# Designing a minibinder for a DUF1036 domain-containing protein

The target is a DUF1036 domain-containing protein from Hyphomicrobiales.

Target sequence: MRKQSAIHLAGIVIAGCVFSGSATAAPPAGCPTENEVRASVERYILEDWWSPSQRETWQIADVGDFSFGPIKYGSPRYSECPVRMEYSFRVWHNDGRIEETRKGVGETFSFFKNNFDEWRFTVGPS

Starting minibinder: MTEEEEELVDRIEELMEEAAEKYPPPSGENAIRMFGGRRYGFEVLINRNVVLKFEDDEAYYYEYDENGNPKKKKMSLKEALEKAVELLEKYVA

Predicted structure:
């Protein structure tokens, strides 16, 4: 399976406007880039947490408006890369209600690649 | 997911904990992994190799030959979970 969104989105850097605030140190060897982290979490939210079947079940019209905080890398071990990142997104209900979900506080993502070279993660307490 | 399928996932989670205790670092924390949501899409892995993938209401089981090459087989989620539990039980035994 080809990951289309993560790689194609990673190449856009707007010099002068977002120049300094988003630049952290290069990821440790064996870790996903910041764009790969954001794409992986966004994919998880859209395909798993709020999958099409979940949205149908709970009468959700849309999920979007993702906001990702600063990414902090821990020390990789056993081919896993610990990542901390706070994030939020909006959920639109069919009845017109809008709610904001905020996550990531006190949680650590453990990123790894499966044998198909796809980034995966688990989440646990810090 | 049916109750039976949920029980099988519960069993996989137990086996993940058993593997972590049996195989201390560096291998134990990665021995058996489950990624994704229980009901909507997930993968079960042994040592980073996908053995079961559930996606878009379809389930796939992966068998590996002597050279490590995967052979993908489509089946029901229940059948894939049963096969995964059997394999994982042998892995931690």
């Amino acid at each position: 399976m080809r990951k289309q969104s993560a790689i194609h989105l990673a190449g856009i850097v707007i010099a002068g406007c977002v120049f300094s605030g988003s630049a952290t140190a290069a990821p440790p060897a064996g870790c996903p880039t910041e764009n790969e982290v954001r794409a992986s979490v966004e994919r998880y939210i859209l395909e798993d947490w709020w999958s099409p079947s979940q949205r149908e079940t709970w009468q959700i019209a849309d999920v979007g408006d993702f906001s990702f905080g600063p990414i902090k890398y821990g020390s990789p071990r056993y081919s896993e890369c610990p990542v901390r990142m706070e994030y939020s997104f909006r959920v639109w209900h069919n009845d017109g209600r809008i709610e904001e979900t905020r996550k990531g506080v006190g949680e650590t993502f453990s990123f790894f690649k499966n044998n198909f070279d796809e980034w995966r993660f688990t989440v646990g307490p810090s | 997911m049916t109750e039976e399928e949920e029980e099988l996932v519960d069993r996989i989670e137990e086996l993940m904990e058993e593997a972590a205790e049996k195989y201390p670092p560096p291998s134990g924390e990665n021995a058996i992994r489950m990624f994704g949501g229980r009901r909507y899409g997930f993968e079960v892995l042994i040592n980073r190799n996908v053995v079961l993938k559930f996606e878009d209401d379809e389930a796939y089981y992966y068998e590996y030959d002597e050279n490590g090459n995967p052979k993908k087989k489509k089946m029901s989620l229940k059948e894939a979970l049963e096969k995964a539990v059997e394999l994982l039980e042998k892995y931690v035994a």

All structures and binding outcomes described here are computed predictions, not laboratory measurements.

## The binder's central strands

What does E29Q+E43D+V50S do to the starting design? Predicted binding is reduced. Originally, the binder's Glu29 rests on target Tyr78, Glu43 bonds to target Asn114 and Arg120, and Val50 lies against target Asn114 and Phe116. Aspartate has less reach and serine less nonpolar surface, either of which could matter, but the variant has no reliable pose to inspect.

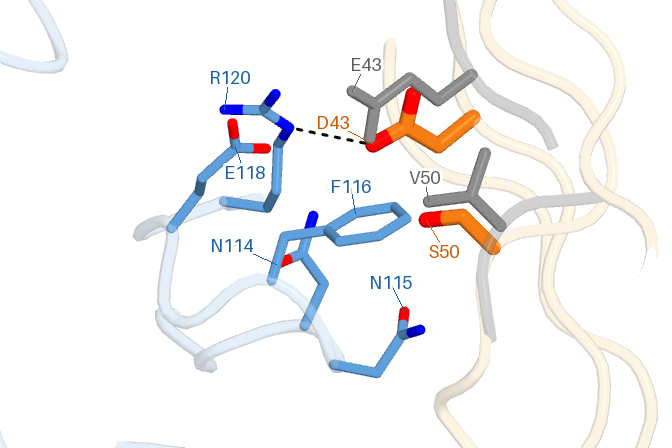
V50S and E43D near target Asn114, Phe116 and Arg120, with old side chains gray, new ones orange and target residues blue. Dashes in these pictures mark polar contacts in a single prediction; the discussion ignores those that don't recur across predictions.

How does F35A, in the binder's first strand, fare alone? It ranks much higher and becomes the current lead. Phe35 lies against target Arg120 and Phe121, whereas Ala35 meets Arg120 and Phe112. Elsewhere, binder Lys53 gains a salt bridge to target Glu118, and binder Arg48 stops packing against target Ser79. The smaller side chain may let the surfaces settle together more comfortably.

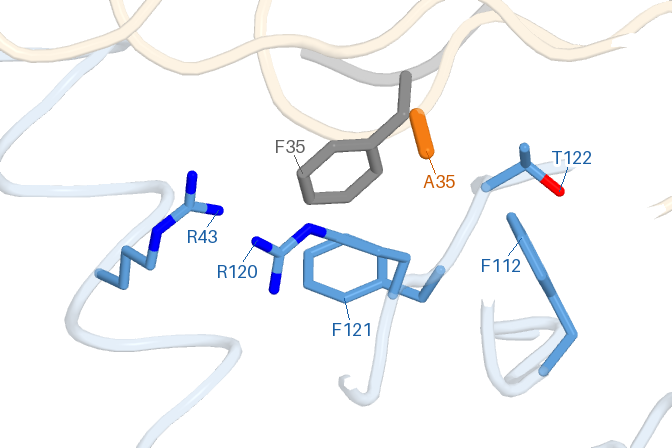
F35A beside target Phe112, Arg120 and Phe121.

What follows from E43N+L45I in the second strand? Predicted binding is sharply reduced, and the complex cannot be placed with confidence. Asparagine lacks the charge that pairs Glu43 with target Arg120, while isoleucine branches earlier than Leu45, which fits against target Phe112 and Asn114. Either replacement could be responsible.

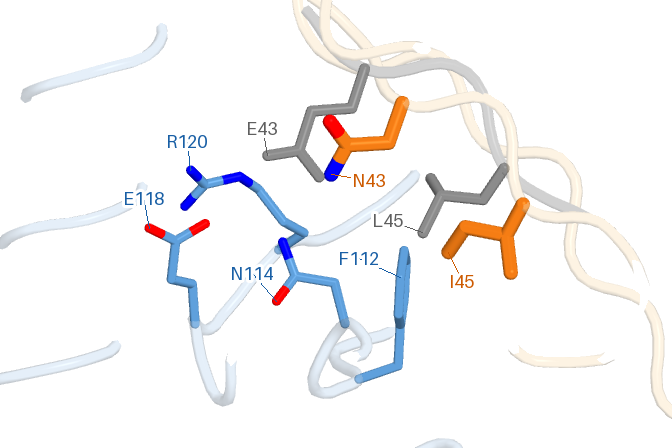
E43N and L45I overlaid on the earlier pose, by target Phe112, Asn114 and Arg120.

## The loops and the edges of the sheet

How does S27Y+G37D+R48T compare with the current lead? It is expected to be a much weaker binder, with no dependable pose. In the lead, loop residue Arg48 hydrogen-bonds to target Ser79, lies against Asn114 and pairs its backbone with Asn115. Threonine may suit that loop poorly. Asp37 could also bring negative charge near target Asp48, and Tyr27 adds bulk near target Tyr78.

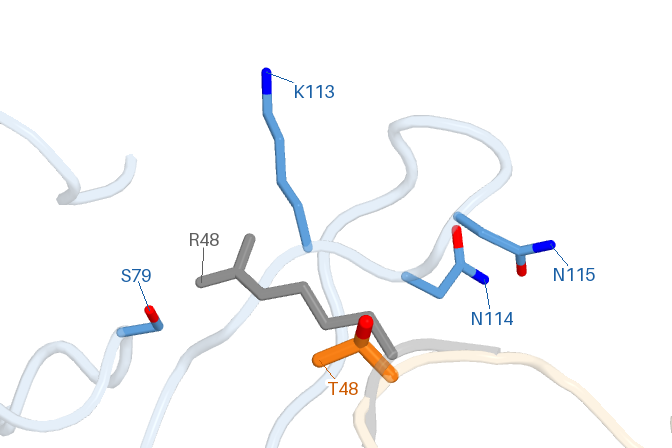
R48T overlaid on the earlier pose, by target Ser79, Asn114 and Asn115.

What about A35E+R48V+E55K? It ranks far lower, and its placement is uncertain. Lys55 should in principle relieve the repulsion between binder Glu55 and target Glu47. However, the variant also puts a larger, charged group where Ala35 meets target Phe112, and another short, branched residue at position 48. Their separate effects cannot be told apart.

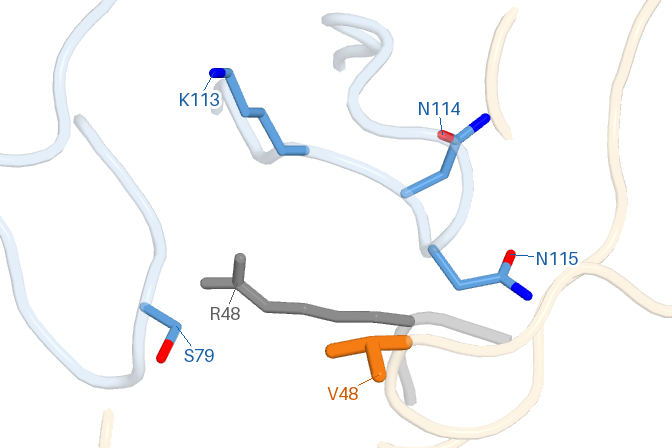
R48V overlaid on the earlier pose, by target Ser79, Asn114 and Asn115.

Where does P25I+R33V+Y40Q land? It is predicted to be very damaging. Ile25 makes fuller contact with target Tyr78 than proline does. Val33 still touches target Phe112 but gives up the salt bridge to Glu80, which binder Arg48 takes over. Gln40 keeps tyrosine's contact with target Ser51 and loses Ser53. The new contacts apparently do not make up for the old ones.

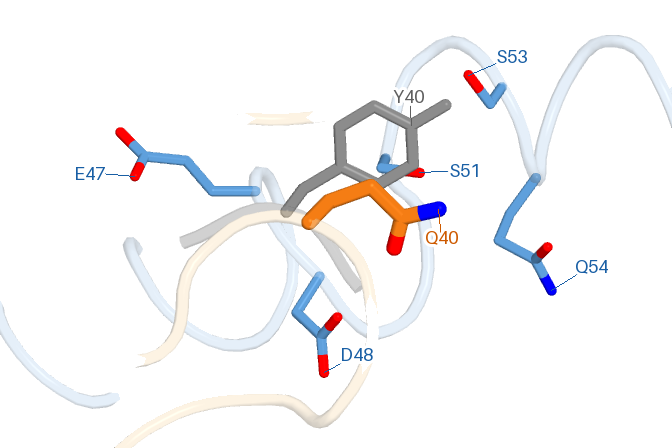
Y40Q near target Ser51, Ser53 and Gln54.

What happens with N49Q+K53F in the third strand? Predicted binding drops steeply, leaving no trustworthy pose. Asn49 only grazes target Asn115, but Lys53 forms a salt bridge with target Glu118. Phenylalanine cannot supply that charge, a plausible cost even though lysine also sits near the target's positive Arg120.

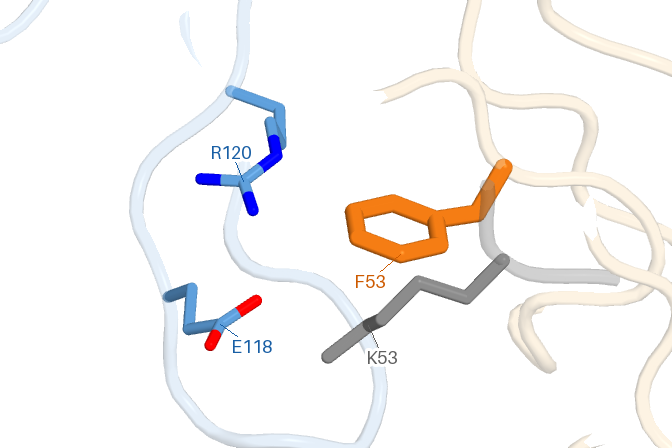
K53F beside target Glu118 and Arg120.

How does the binder respond to P26I+G41W+E43W? The variant ranks far below the current lead, and its binding geometry is unresolved. Pro26 and Gly41 lightly touch target Tyr78 and Glu47, respectively. The two tryptophans may crowd the interface, and Trp43 cannot reproduce glutamate's salt bridge to target Arg120.

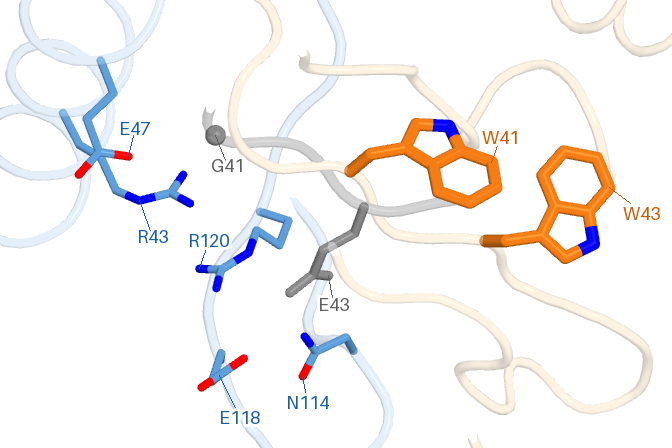
E43W and G41W overlaid on the earlier pose, by target Glu47, Asn114 and Arg120.

What is the effect of A35G+P70L? This is expected to be a far weaker binder, without a convincing pose. Glycine removes the methyl group that meets target Phe112 and Arg120, and it tends to loosen strands. Leucine replaces the rigid Pro70 ring that rests on target Phe116. Both changes could disturb the fit.

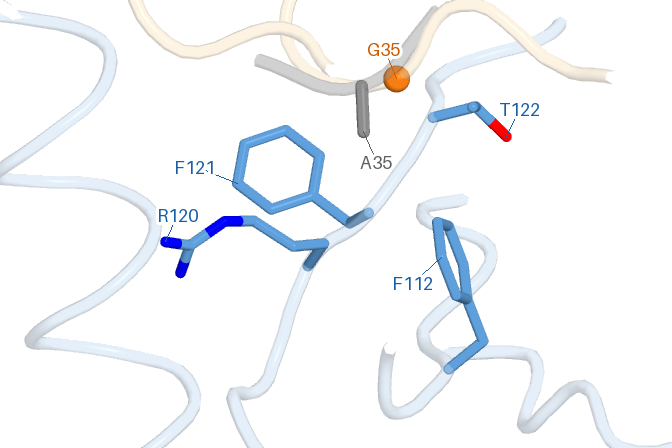
A35G overlaid on the earlier pose, by target Phe112 and Arg120.

## Charged and aromatic positions across the interface

What does R33E+E43Y bring? Predicted binding is greatly reduced, and no clear arrangement emerges. In the lead, Arg33 pairs with target Glu80 and Glu43 with target Arg120. This variant reverses the first charge and removes the second, so lost charge complementarity is a reasonable explanation.

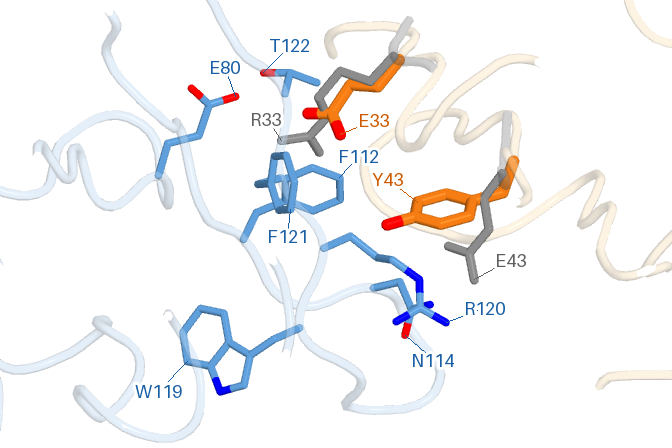
E43Y and R33E overlaid on the earlier pose, by target Glu80, Phe112 and Arg120.

How does G41E+Y62W perform? It ranks much lower, with its position on the target in doubt. Glu41 could place a negative charge beside target Glu47 while restricting the loop. In the fourth strand, Tyr62 rests against target Phe116, and tryptophan's larger ring may fit there less well.

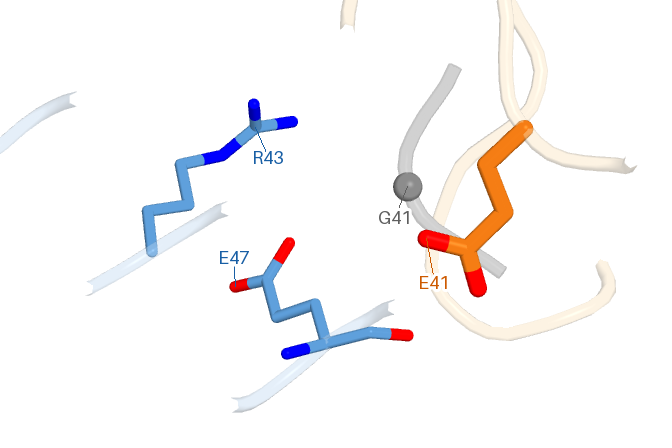
G41E overlaid on the earlier pose, by target Arg43 and Glu47.

What comes of P26V+Y40W+N49Y? The variant is expected to be a weaker binder. Val26, like proline, only skims target Tyr78. Tyr49 gains packing against target Asn115, and binder Asp56 gains a hydrogen bond to target Ser53. Trp40, however, leaves tyrosine's contacts with target Ser51 and Ser53 and merely brushes Asp48, so the bigger ring may be poorly accommodated.

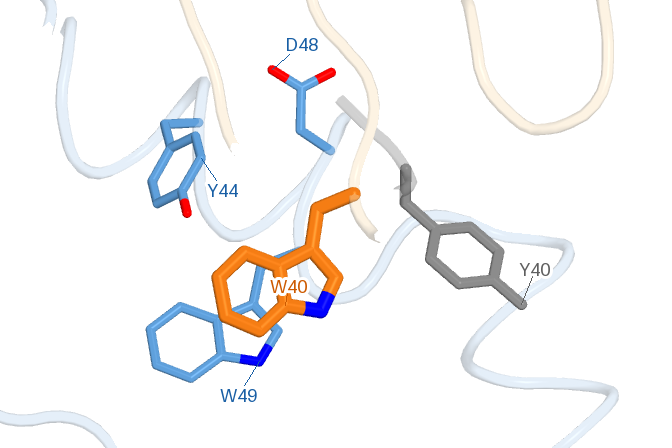
Y40W near target Tyr44, Asp48 and Trp49, with the old binder overlaid on the new pose.

Where does R33K+M34I+Y64R rank? It falls far below the current lead and yields no reliable complex. Lys33 keeps the charge but lacks arginine's broad, flat tip, which may matter beside target Glu80 and Phe112. Arg64 replaces a tyrosine that hydrogen-bonds to target Asn115, while Met34 has little contact to lose, only grazing target Thr122.

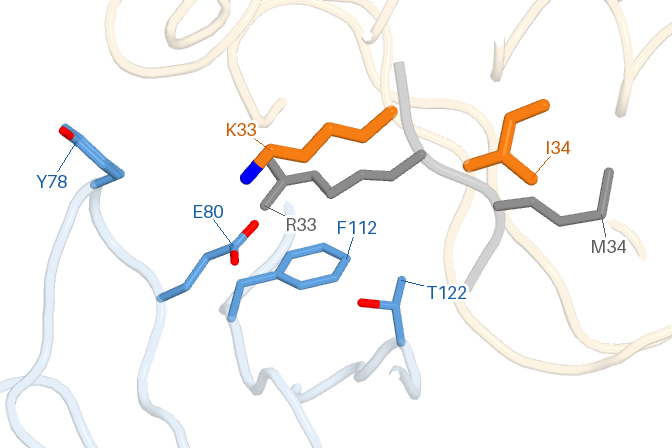
R33K and M34I overlaid on the earlier pose, by target Glu80, Phe112 and Thr122.

## The loops facing the target's helices and Phe116

What does P26V+R38L+G41Y do? It is predicted to be highly damaging, and the pose is uncertain. Binder Arg38 hydrogen-bonds to target Asp48 through its backbone, which leucine could also do, so the contacts alone do not explain the result. Losing positive charge or the flexibility of Gly41 may contribute, and Val26 is again untested on its own.

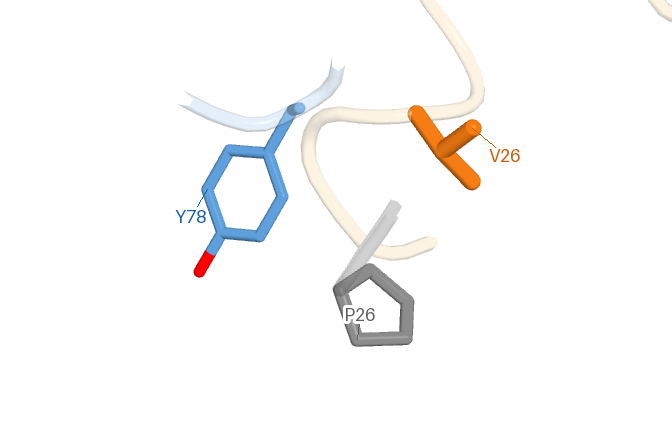
P26V overlaid on the earlier pose, by target Tyr78.

How does S27N+A35G+R38S fare? Predicted binding is strongly reduced. Ser38 hydrogen-bonds to target Asp48, replacing the backbone bond from Arg38, but Asn27 loses serine's light contact with target Tyr78 and Ser79. Gly35 only brushes target Phe112, Phe121 and Thr122. Together with A35G+P70L, this suggests that glycine is too small here, though neither variant isolates it.

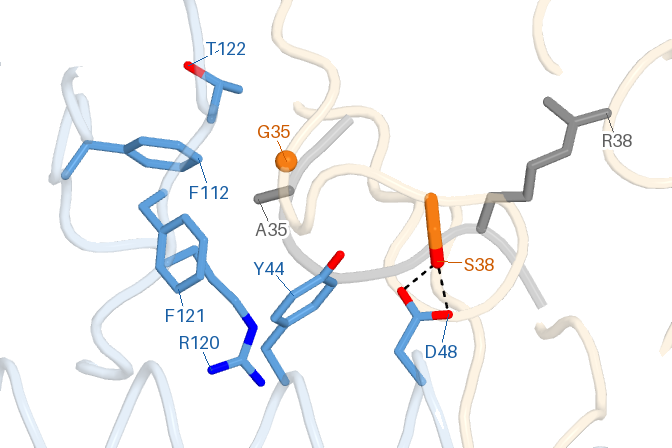
A35G and R38S near target Asp48, Phe112 and Arg120.

And R38K+V50M? This pair ranks far lower and has no well-defined pose. Lysine preserves the loop's charge. Methionine is longer and more flexible than Val50, which fits against target Asn114 and Phe116 and makes a backbone hydrogen bond to Asn115. Valine's compact shape may matter, although Lys38 cannot be ruled out.

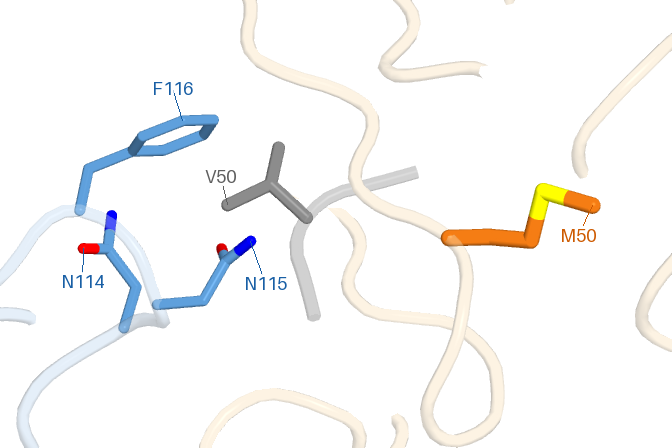
V50M overlaid on the earlier pose, by target Asn114, Asn115 and Phe116.

What is the outcome of Y40H+R48K+E55R? Predicted binding is improved, making this the current lead. His40 trades contacts with target Ser51 and Ser53 for Trp49 and Gln54, hydrogen-bonding to the latter. Lys48 loses the bond to target Ser79 but keeps the Asn114 contact and the backbone pairing with Asn115. Arg55 turns repulsion from target Glu47 into a salt bridge, and binder Asp56 gains a bond to target Ser53. The charge reversal is an appealing explanation, but the three replacements share the credit.

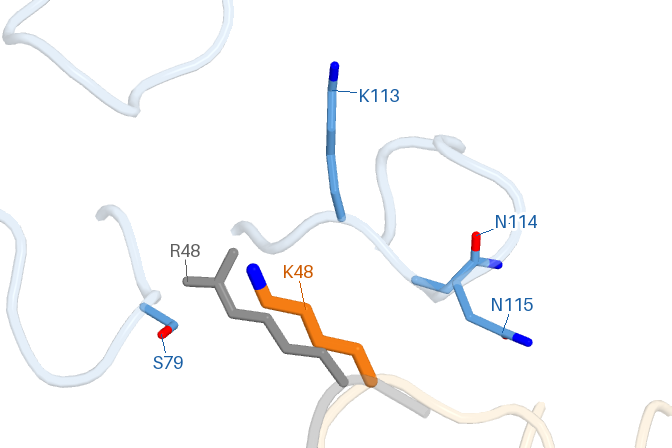
R48K near target Ser79, Asn114 and Asn115.

What does R55H+D56K do to this lead? It is predicted to be advantageous, and both replacements are kept. His55 exchanges arginine's salt bridge for hydrogen bonds to target Glu47 and Asp48, so a salt bridge seems dispensable here. Lys56 packs against target Glu47 and Pro52, giving up aspartate's contacts with Ser51 and Ser53, which binder Asp57 now hydrogen-bonds instead. The backbone of binder Gly37 also gains a bond to target Tyr44. Together, the pair may better suit this acidic helical surface.

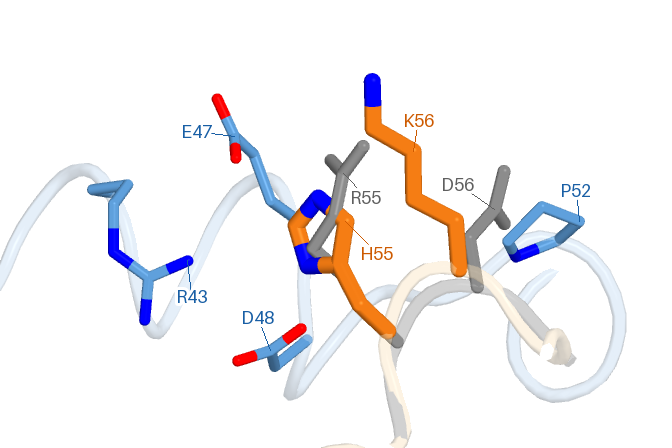
D56K and R55H near target Glu47, Asp48 and Pro52, with the old binder overlaid on the new pose.

## The whole interface

The best design carries F35A+Y40H+R48K+E55H+D56K. It ranks far above the starting design, and its interface is predicted with confidence.

Final minibinder: MTEEEEELVDRIEELMEEAAEKYPPPSGENAIRMAGGRRHGFEVLINKNVVLKFHKDEAYYYEYDENGNPKKKKMSLKEALEKAVELLEKYVA

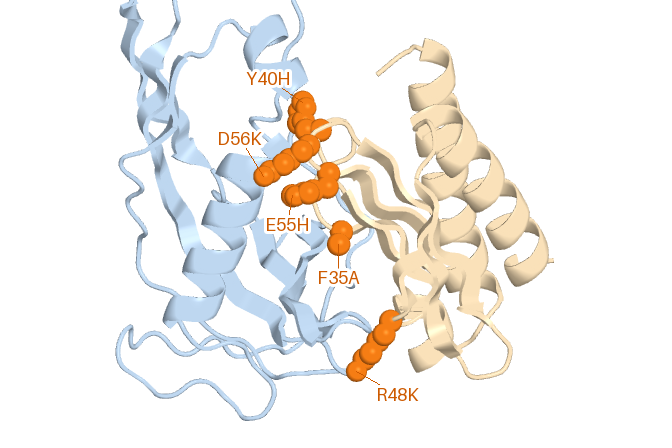
The final complex, with the target pale blue, the binder pale orange and side chains that differ from the start as orange spheres.

Against the target's strands, the predictions favor a small side chain at binder position 35, with alanine the only replacement tested alone. They also favor keeping Arg33 opposite target Glu80 and Glu43 opposite target Arg120 and Asn114. Binder Leu45, Val50, Tyr62 and Pro70 supply packing around target Phe112, Asn114 and Phe116, while Lys48 and Tyr64 engage target Asn115. Binder Pro26, Glu29 and Asn30 hold target Tyr78.

Against the target's helices, the predictions favor histidine at binder position 40, beside target Trp49, Gln54 and Trp58. Near target Glu47 and Asp48, they favor hydrogen-bond donors or positive side chains at binder positions 55 and 56 over the original acids.

The changes to avoid are inferred mostly from combined replacements. They include phenylalanine or glycine at binder position 35, short branched residues at 48, bulky or acidic residues in place of Gly37 and Gly41, and any disruption of the salt bridges made by Arg33 and Glu43.